The target was cobalt-precorrin-8 methylmutase from bacteria, with this sequence: MRQITNLGRNIENKSFSIIDEEAGPHSFAQEEWEVVRRIIHATADFDYKNITKIHPQAIDSGIQALKKGCPIVCDVQMILSGLNPERLKVYGCKTYCFISDEDVIENAKRKNSTRAIESIQKANSFNLLNESIIVIGNAPTALLEIEKLIRQEGIKPALIVGVPVGFVSAKESKESILKLEYYNVTSIPYILTMGRKGGSTIAVAILHALLLLSSKRGER

The starting design was a 64-residue minibinder: GIDYNKLFDKIIKFAEERGILNPSFAKNFREENVEDGVITEEQFKVFLAFFKILLFDFIYFNFN

Computed backbone of the complex, before any changes:
Amino acid sequence: MRQITNLGRNIENKSFSIIDEEAGPHSFAQEEWEVVRRIIHATADFDYKNITKIHPQAIDSGIQALKKGCPIVCDVQMILSGLNPERLKVYGCKTYCFISDEDVIENAKRKNSTRAIESIQKANSFNLLNESIIVIGNAPTALLEIEKLIRQEGIKPALIVGVPVGFVSAKESKESILKLEYYNVTSIPYILTMGRKGGSTIAVAILHALLLLSSKRGER
Amino acid sequence: GIDYNKLFDKIIKFAEERGILNPSFAKNFREENVEDGVITEEQFKVFLAFFKILLFDFIYFNFN
């Protein structure tokens, strides 16, 4: 049994060595690069070296939040399906995704809004957006709603993983998060994939990387 | 050509029987990534990216 896990570990290490060599020079810190190269490993897309933006406090804040058992709030169920509940259980973290709740669906219809916006509003009503990891892997409108809540209500997430995908508003939603710090509104740690690229696969890769980094910091 | 729906279903069955994937994974994947009930090659590549992350985590976590 131990030889099977050693073989799997060796194959992954070779993959990361190939990625390190082919990527060439970059300015990411070591732990930041471990996040980015896991995205590249999952997608085989080296453009993530160029488009991934990592706030200087993102990894520290994310790991500290995980170790405190923070809420993990996701915009789509697919992100939860990509997480290993045993890893989350170690820290006492609970995951939340309200996108399919009946009241969220009804409120979206009644307000002529989106389920994504209403799911974020529901998370806010339970006070789940403070000292939390917020993971937006699909819906730009969810990320825009988070930005609005930061500006208007002063919510303080520990980390925003903002990687929505698509041609409509995805780029703009990620830029809106950057603008909060640029205009000195607030400094909220983030990991973003700029432009149109993203998705729940990227969100899961980032979360897995943070969980592994958190585990490595605990080992001696 | 390749019938990615059948290939997807076979891999899902294999993975669920072994605890590699949560029982809800296939439903959630289809809801997010599949618009007309037909899995394309591009969508199958997205599935494989997810499966790779989860398979590695399964091997690492269950055999240490």
């Amino acid at each position: 049994m131990r030889q099977i896990t050693n073989l799997g570990r060796n194959i992954e290490n070779k993959s990361f060595s190939i990625i390190d060599e082919e990527a060439g020079p970059h300015s990411f810190a070591q732990e930041e690069w471990e996040v980015v190269r896991r995205i590249i490993h999952a997608t085989a897309d080296f453009d993530y070296k160029n488009i991934t933006k990592i706030h200087p406090q993102a990894i520290d804040s994310g790991i500290q939040a995980l170790k405190k058992g923070c809420p993990i709030v996701c915009d789509v169920q697919m992100i939860l399906s990509g997480l290993n509940p045993e890893r989350l259980k170690v820290y006492g973290c609970k995951t939340y995704c309200f996108i399919s709740d009946e009241d969220v669906i009804e409120n979206a219809k009644r307000k002529n809004s989106t389920r994504a916006i209403e799911s974020i509003q529901k998370a806010n009503s339970f006070n789940l957006l403070n000292e939390s990891i917020i993971v937006i892997g699909n819906a730009p409108t969810a990320l825009l709603e988070i930005e609005k809540l930061i500006r208007q209500e002063g919510i303080k997430p520990a980390l925003i993983v903002g990687v929505p995908v698509g041609f409509v508003s995805a780029k703009e939603s990620k830029e809106s998060i950057l603008k909060l710090e640029y205009y000195n509104v607030t400094s909220i740690p983030y990991i973003l994939t700029m432009g149109r690229k993203g998705g729940s696969t990227i969100a899961v890769a980032i979360l897995h990387a943070l969980l592994l980094l958190s585990s490595k910091r605990g080992e001696r | 050509g390749i019938d990615y729906n059948k290939l997807f279903d076979k891999i899902i069955k294999f993975a669920e029987e072994r605890g590699i994937l949560n029982p809800s994974f296939a439903k959630n994947f289809r809801e997010e990534n599949v618009e007309d009930g037909v899995i394309t090659e591009e969508q199958f590549k997205v599935f494989l990216a997810f499966f790779k992350i989860l398979l590695f985590d399964f091997i690492y976590f269950n055999f240490n």

The site was mostly helical. Target residues M78, A42, V204 and A205 offered nonpolar surface, alongside polar S81, N84, R87, S200 and H208. In the starting design, binder helix 2 gathered F25, N28, F29 and E32 around target M78, while helix 3 ran from F50, also on M78, to F63 on target T5. Every structure and outcome here reflects how a computational model saw the interface, and none was measured in a laboratory.

The first mutant combined A49S and D57N, both in helix 3, and ranked lower than the starting design. Binder A49 had only grazed target A42 and T201, whereas D57 had hydrogen-bonded to target N84, formed a salt bridge with R87 and rested against H208. Asparagine lacks the charge for that bridge, but the mutant could not be placed reliably on the target, so the cause remained uncertain.

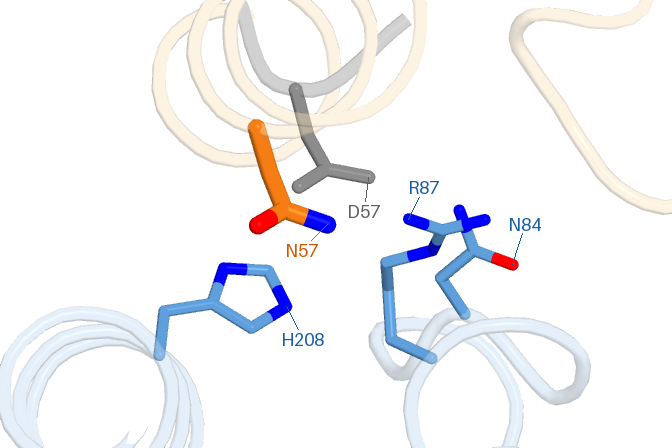
Binder D57N beside target N84, R87 and H208, with the old side chain in gray, the new one in orange and target residues in blue. Each close-up shows one of several predicted models, with close polar atoms joined by dashes; a bond that most other predictions lack is treated as absent in the text.

F61W, near the end of helix 3, improved predicted binding and became the current lead. The phenylalanine had lain against target E86 and R87; the tryptophan kept R87 and exchanged E86 for S215. Its larger ring may have spanned the gap between those target helices better. Elsewhere, binder F56 gained contact with target H41, and binder D57 lost its salt bridge to R87.

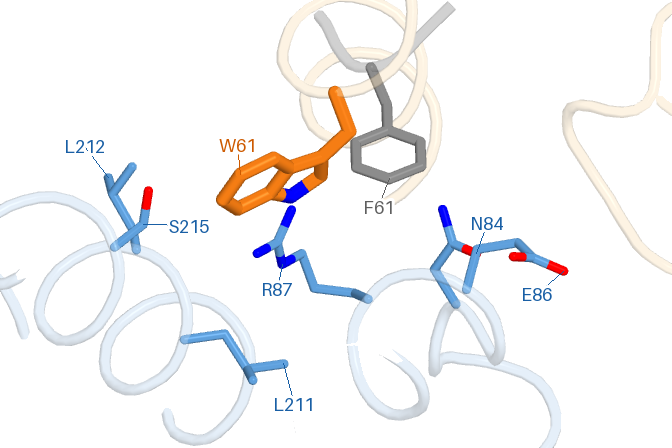
Binder F61W with target E86, R87, L212 and S215.

F50Y, also in helix 3, underperformed the current lead in silico. The tyrosine kept the ring's contacts with target M78, S200, T201 and V204, reached G82 and hydrogen-bonded to S200. Binder E32 meanwhile lost its own bond to S200 and turned to the backbone of target Q77 and M78. The hydroxyl may have displaced a useful partner while bringing polarity to a spot better suited to a plain ring.

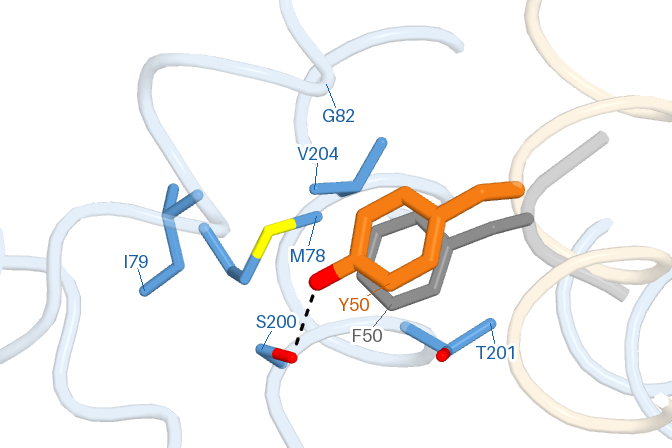
Binder F50Y among target M78, G82, S200, T201 and V204.

N22Q, in the loop before helix 2, and N33Y, within that helix, were together expected to enhance affinity. Binder N22 had only brushed target S81, but Q22 hydrogen-bonded to the backbone of L80, S81 and L83 and lay against P85. Position 33 went from no stable contact to a light touch on target M78, S200 and T201. Glutamine's extra methylene plausibly brought its amide within reach of the backbone, although the pairing left each substitution's share unknown. Both were carried forward.

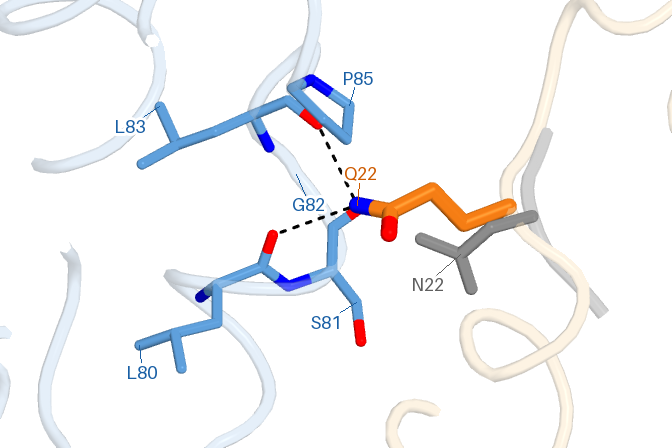
Binder N22Q beside target L80, S81, L83 and P85.

With K52Q and W61E in helix 3, predicted binding was reduced. Binder K52 had leaned on target H41 and hydrogen-bonded to its backbone, while Q52 made only marginal contact with H41 and A42. Binder E61 formed a hydrogen bond to target N84 and a salt bridge with R87, replacing tryptophan's packing against R87, L212 and S215. Polar pairs compete with water, so these may not have repaid the lost packing.

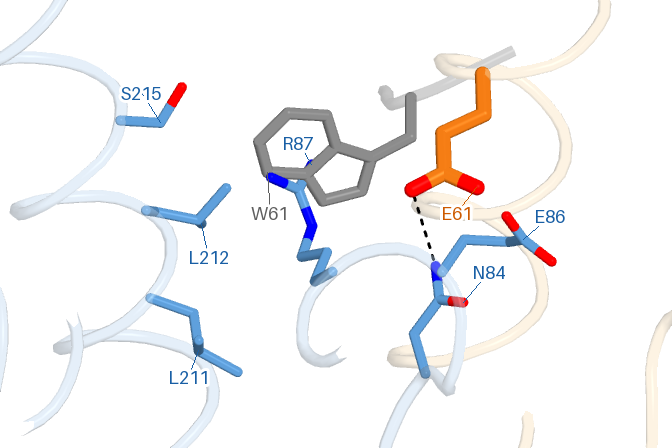
Binder W61E with target N84, R87, L212 and S215.

The mutant carrying R18Y in helix 1 and Q22K in the loop ranked lower. Neither residue at binder position 18 held a stable target contact in this comparison. K22 still lay against target P85 but lost the backbone hydrogen bonds to L80, S81 and L83. Lysine has ample reach, which suggested that the amide's ability to both donate and accept hydrogen bonds mattered as well as length.

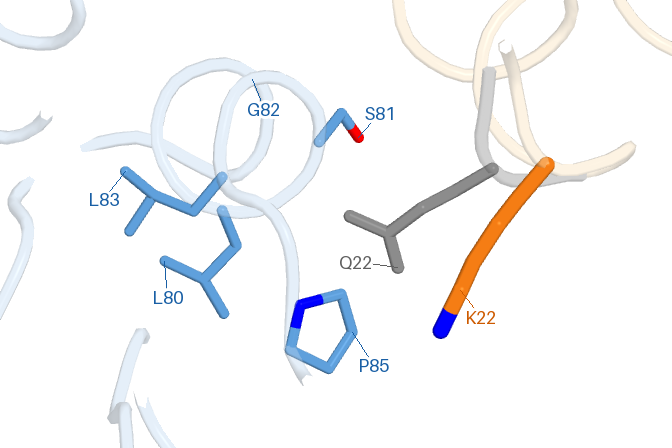
Binder Q22K near target L80, S81, L83 and P85.

N28D in helix 2, paired with V46I in helix 3, outperformed the current lead in silico and replaced it. Binder D28 kept asparagine's contact with target M78 and its hydrogen bond to S81, and added packing against Q77 and S81, while binder F25 lost contact with S81. I46, like the valine before it, scarcely reached target T201. A carboxylate is a good acceptor for a serine hydroxyl, so D28 seemed the likelier contributor, but it was not tested alone.

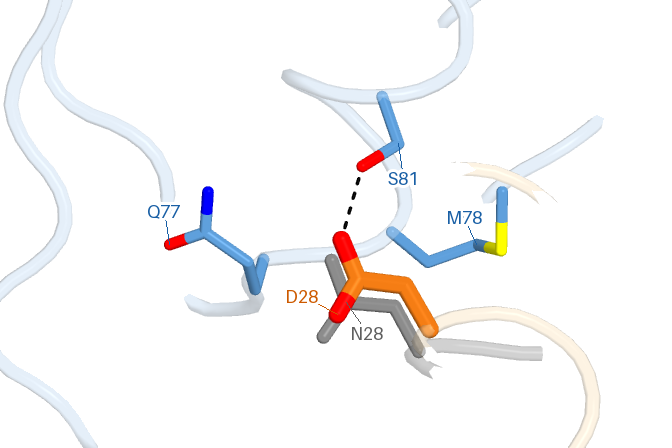
Binder N28D against target Q77, M78 and S81.

Q22P with W61Y ranked far lower. Proline has no side-chain amide, and binder P22 merely skimmed target S81 and L83 where glutamine had bonded to the backbone; it may also have constrained the loop. Binder Y61 retained target R87 but not S215. Nearby, binder F56 left target F16 and R38 and picked up H41, so both ends of the interface changed.

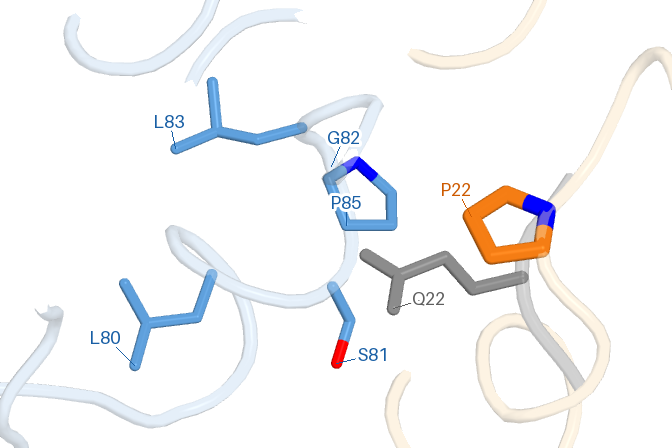
Binder Q22P beside target L80, S81, L83 and P85.

I59Q, in helix 3, left predicted binding essentially unchanged, and the current lead kept its isoleucine. That residue had touched target G8 and R9, whereas glutamine touched only G8. Binder F56 gained contact with target L212, and binder D57 a hydrogen bond to target H208, perhaps offsetting the loss.

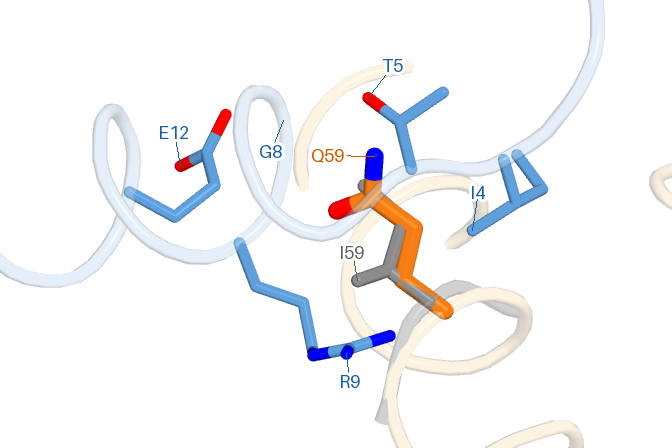
Binder I59Q near target T5, G8, R9 and E12.

D28P and F50I together were expected to reduce affinity. Binder P28 kept only target Q77, giving up M78 and the hydrogen bond to S81. I50 still met target M78 and T201 but no longer S200 or V204. Binder Q22 also lost its bonds to target L80 and L83, and binder S24 its bond to S81. Proline may have distorted helix 2, and the smaller, branched isoleucine probably covered less surface than the ring.

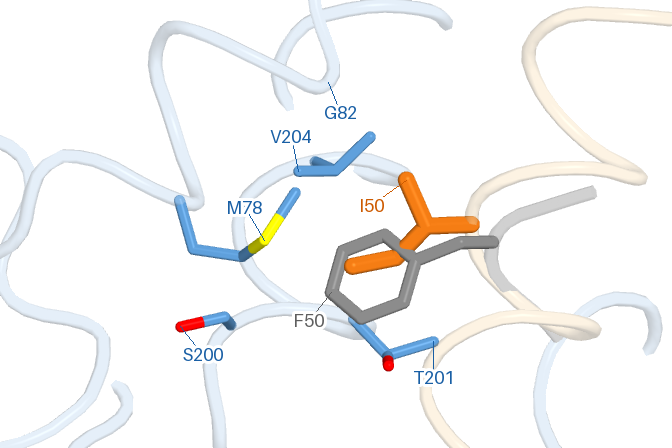
Binder F50I among target M78, S200, T201 and V204.

Combining Q22M with K52S sharply reduced predicted binding. Methionine resembles glutamine in size but lacks the amide, and binder M22 kept target P85 without the backbone hydrogen bonds. Binder K52 by then only grazed target H41 and A42, and S52 made no lasting contact. The missing loop bonds fitted the direction of the result, though the contacts did not explain why it was so large.

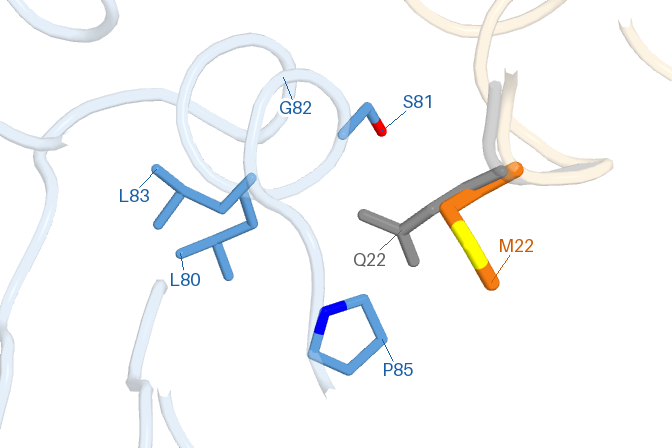
Binder Q22M with target L80, S81, L83 and P85.

F14M in helix 1, together with I53N in helix 3, underperformed in silico by a wide margin. Binder I53 had nestled among target A42, V204, A205 and H208; N53 kept only A205 and hydrogen-bonded to R38. A polar amide was probably a poor match for this largely nonpolar patch. Position 14 had no stable target contact in either form, but an effect on the binder's own fold could not be excluded.

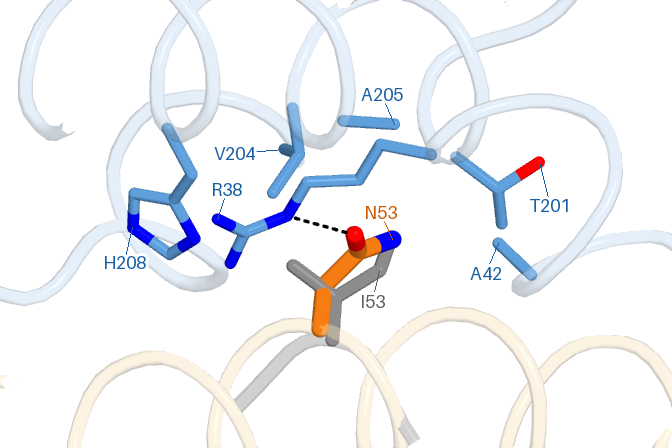
Binder I53N among target R38, A42, V204, A205 and H208.

The reversion Q22N, combined with W61Y, ranked lower than the current lead. The shorter amide at binder position 22 bonded to the backbone of target L83 but missed L80 and S81. Y61 again held target R87 without S215, and binder F56 again lost target F16 and R38. Since the same tyrosine had fared much worse alongside P22, asparagine appeared to suit the loop better than proline.

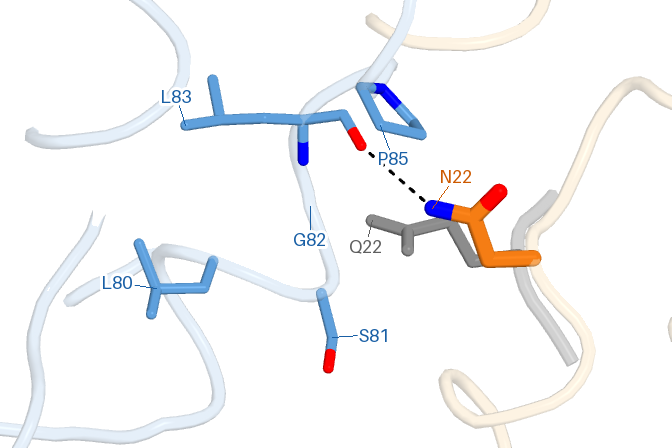
Binder Q22N beside target L80, S81, L83 and P85.

For S24N in helix 2 plus W61E, predicted binding was reduced. Binder S24 had hydrogen-bonded to target S81, which the bulkier N24 hardly touched. E61 lay against target R87 and formed a salt bridge with it but lacked tryptophan's contact with S215, and binder F56 parted from target F16 and R38. As before, pairing a charge with R87 did not appear to make up for what was lost.

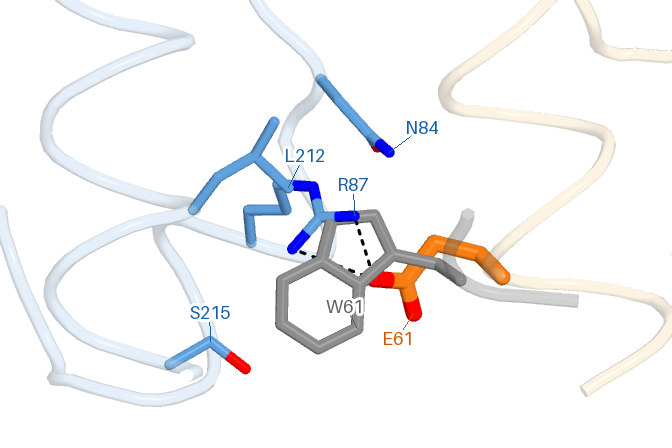
Binder W61E near target N84, R87, L212 and S215.

F29A in helix 2 and D57P in helix 3 were expected to reduce affinity greatly. Binder F29 had rested on target M78, and D57 had hydrogen-bonded to target N84 and touched H208. No dependable bound arrangement emerged, so the new contacts were unknown. Removing an aromatic ring and putting proline inside the main contact helix were both plausible causes.

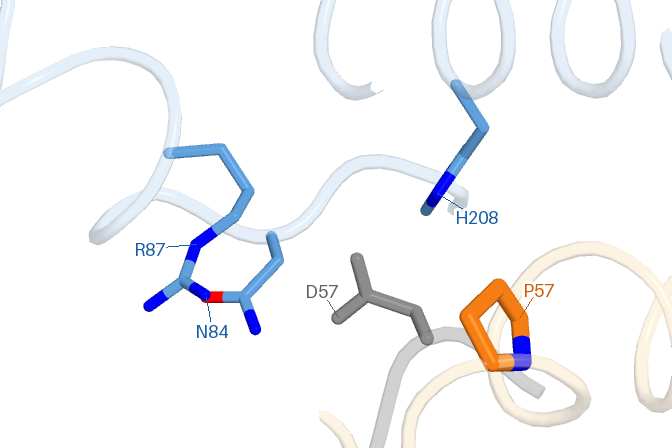
Binder D57P, with the mutant laid onto the earlier design's pose, beside target N84, R87 and H208.

The mutant with Y33Q in helix 2 and F56Y in helix 3 ranked far lower. In the current lead, Y33 lay against target M78 and F56 against target E12, F16 and R38. The mutant sat differently on the target: Q33 met target F167, Y56 had no stable partner, and binder Q22 lost its bonds to target L80 and L83. The added hydroxyl at position 56 may have fitted poorly, but either substitution could have caused the shift.

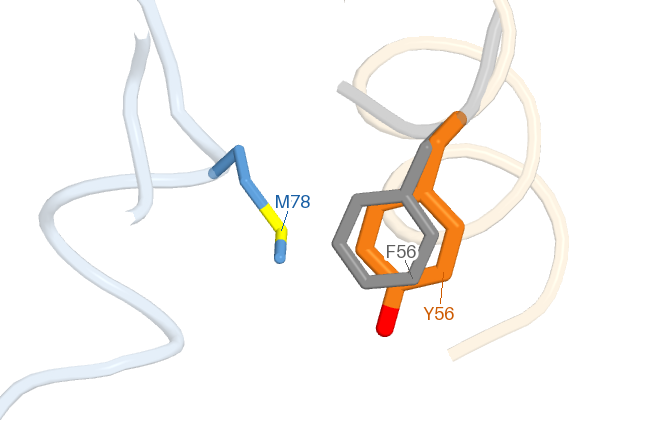
Binder F56Y, with the old binder laid onto the new pose and target M78 drawn.

The best design overall carried N22Q, N28D, N33Y, V46I and F61W. It ranked far higher than the starting design, and its interface was predicted with confidence. Its sequence was: GIDYNKLFDKIIKFAEERGILQPSFAKDFREEYVEDGVITEEQFKIFLAFFKILLFDFIYWNFN

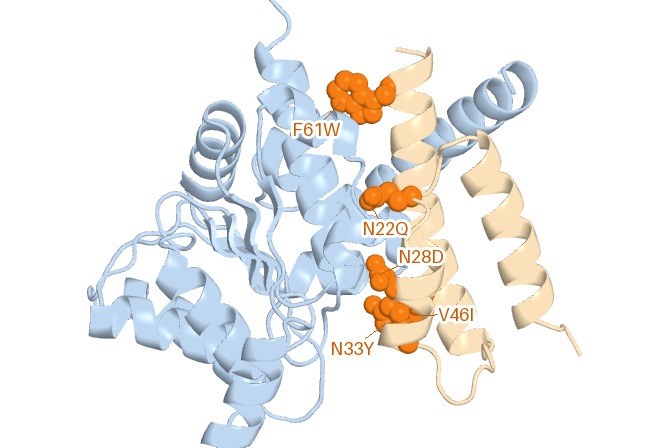
The final complex, with the target in pale blue, the binder in pale orange and side chains that differ from the start as orange spheres.

The predictions favored a nonpolar center, with binder F25, F29, Y33 and F50 around target M78, binder I53 on target A42, V204, A205 and H208, and binder F56 against target E12, F16 and R38. Single substitutions gave the firmest evidence: phenylalanine over tyrosine at position 50, and tryptophan over phenylalanine at 61, where it spanned target R87 and S215. Position 59 tolerated glutamine.

Around that center, the predictions favored well-placed hydrogen bonds: glutamine at binder position 22 for the target backbone at L80, S81 and L83, serine at 24 and aspartate at 28 for target S81, and aspartate at 57 for target N84. On the less certain evidence of paired substitutions, they disfavored proline at 22, 28 or 57, smaller side chains at 29 or 50, added polarity at 53 or 56, loss of the amide at 22, and trading the tryptophan at 61 for a salt bridge.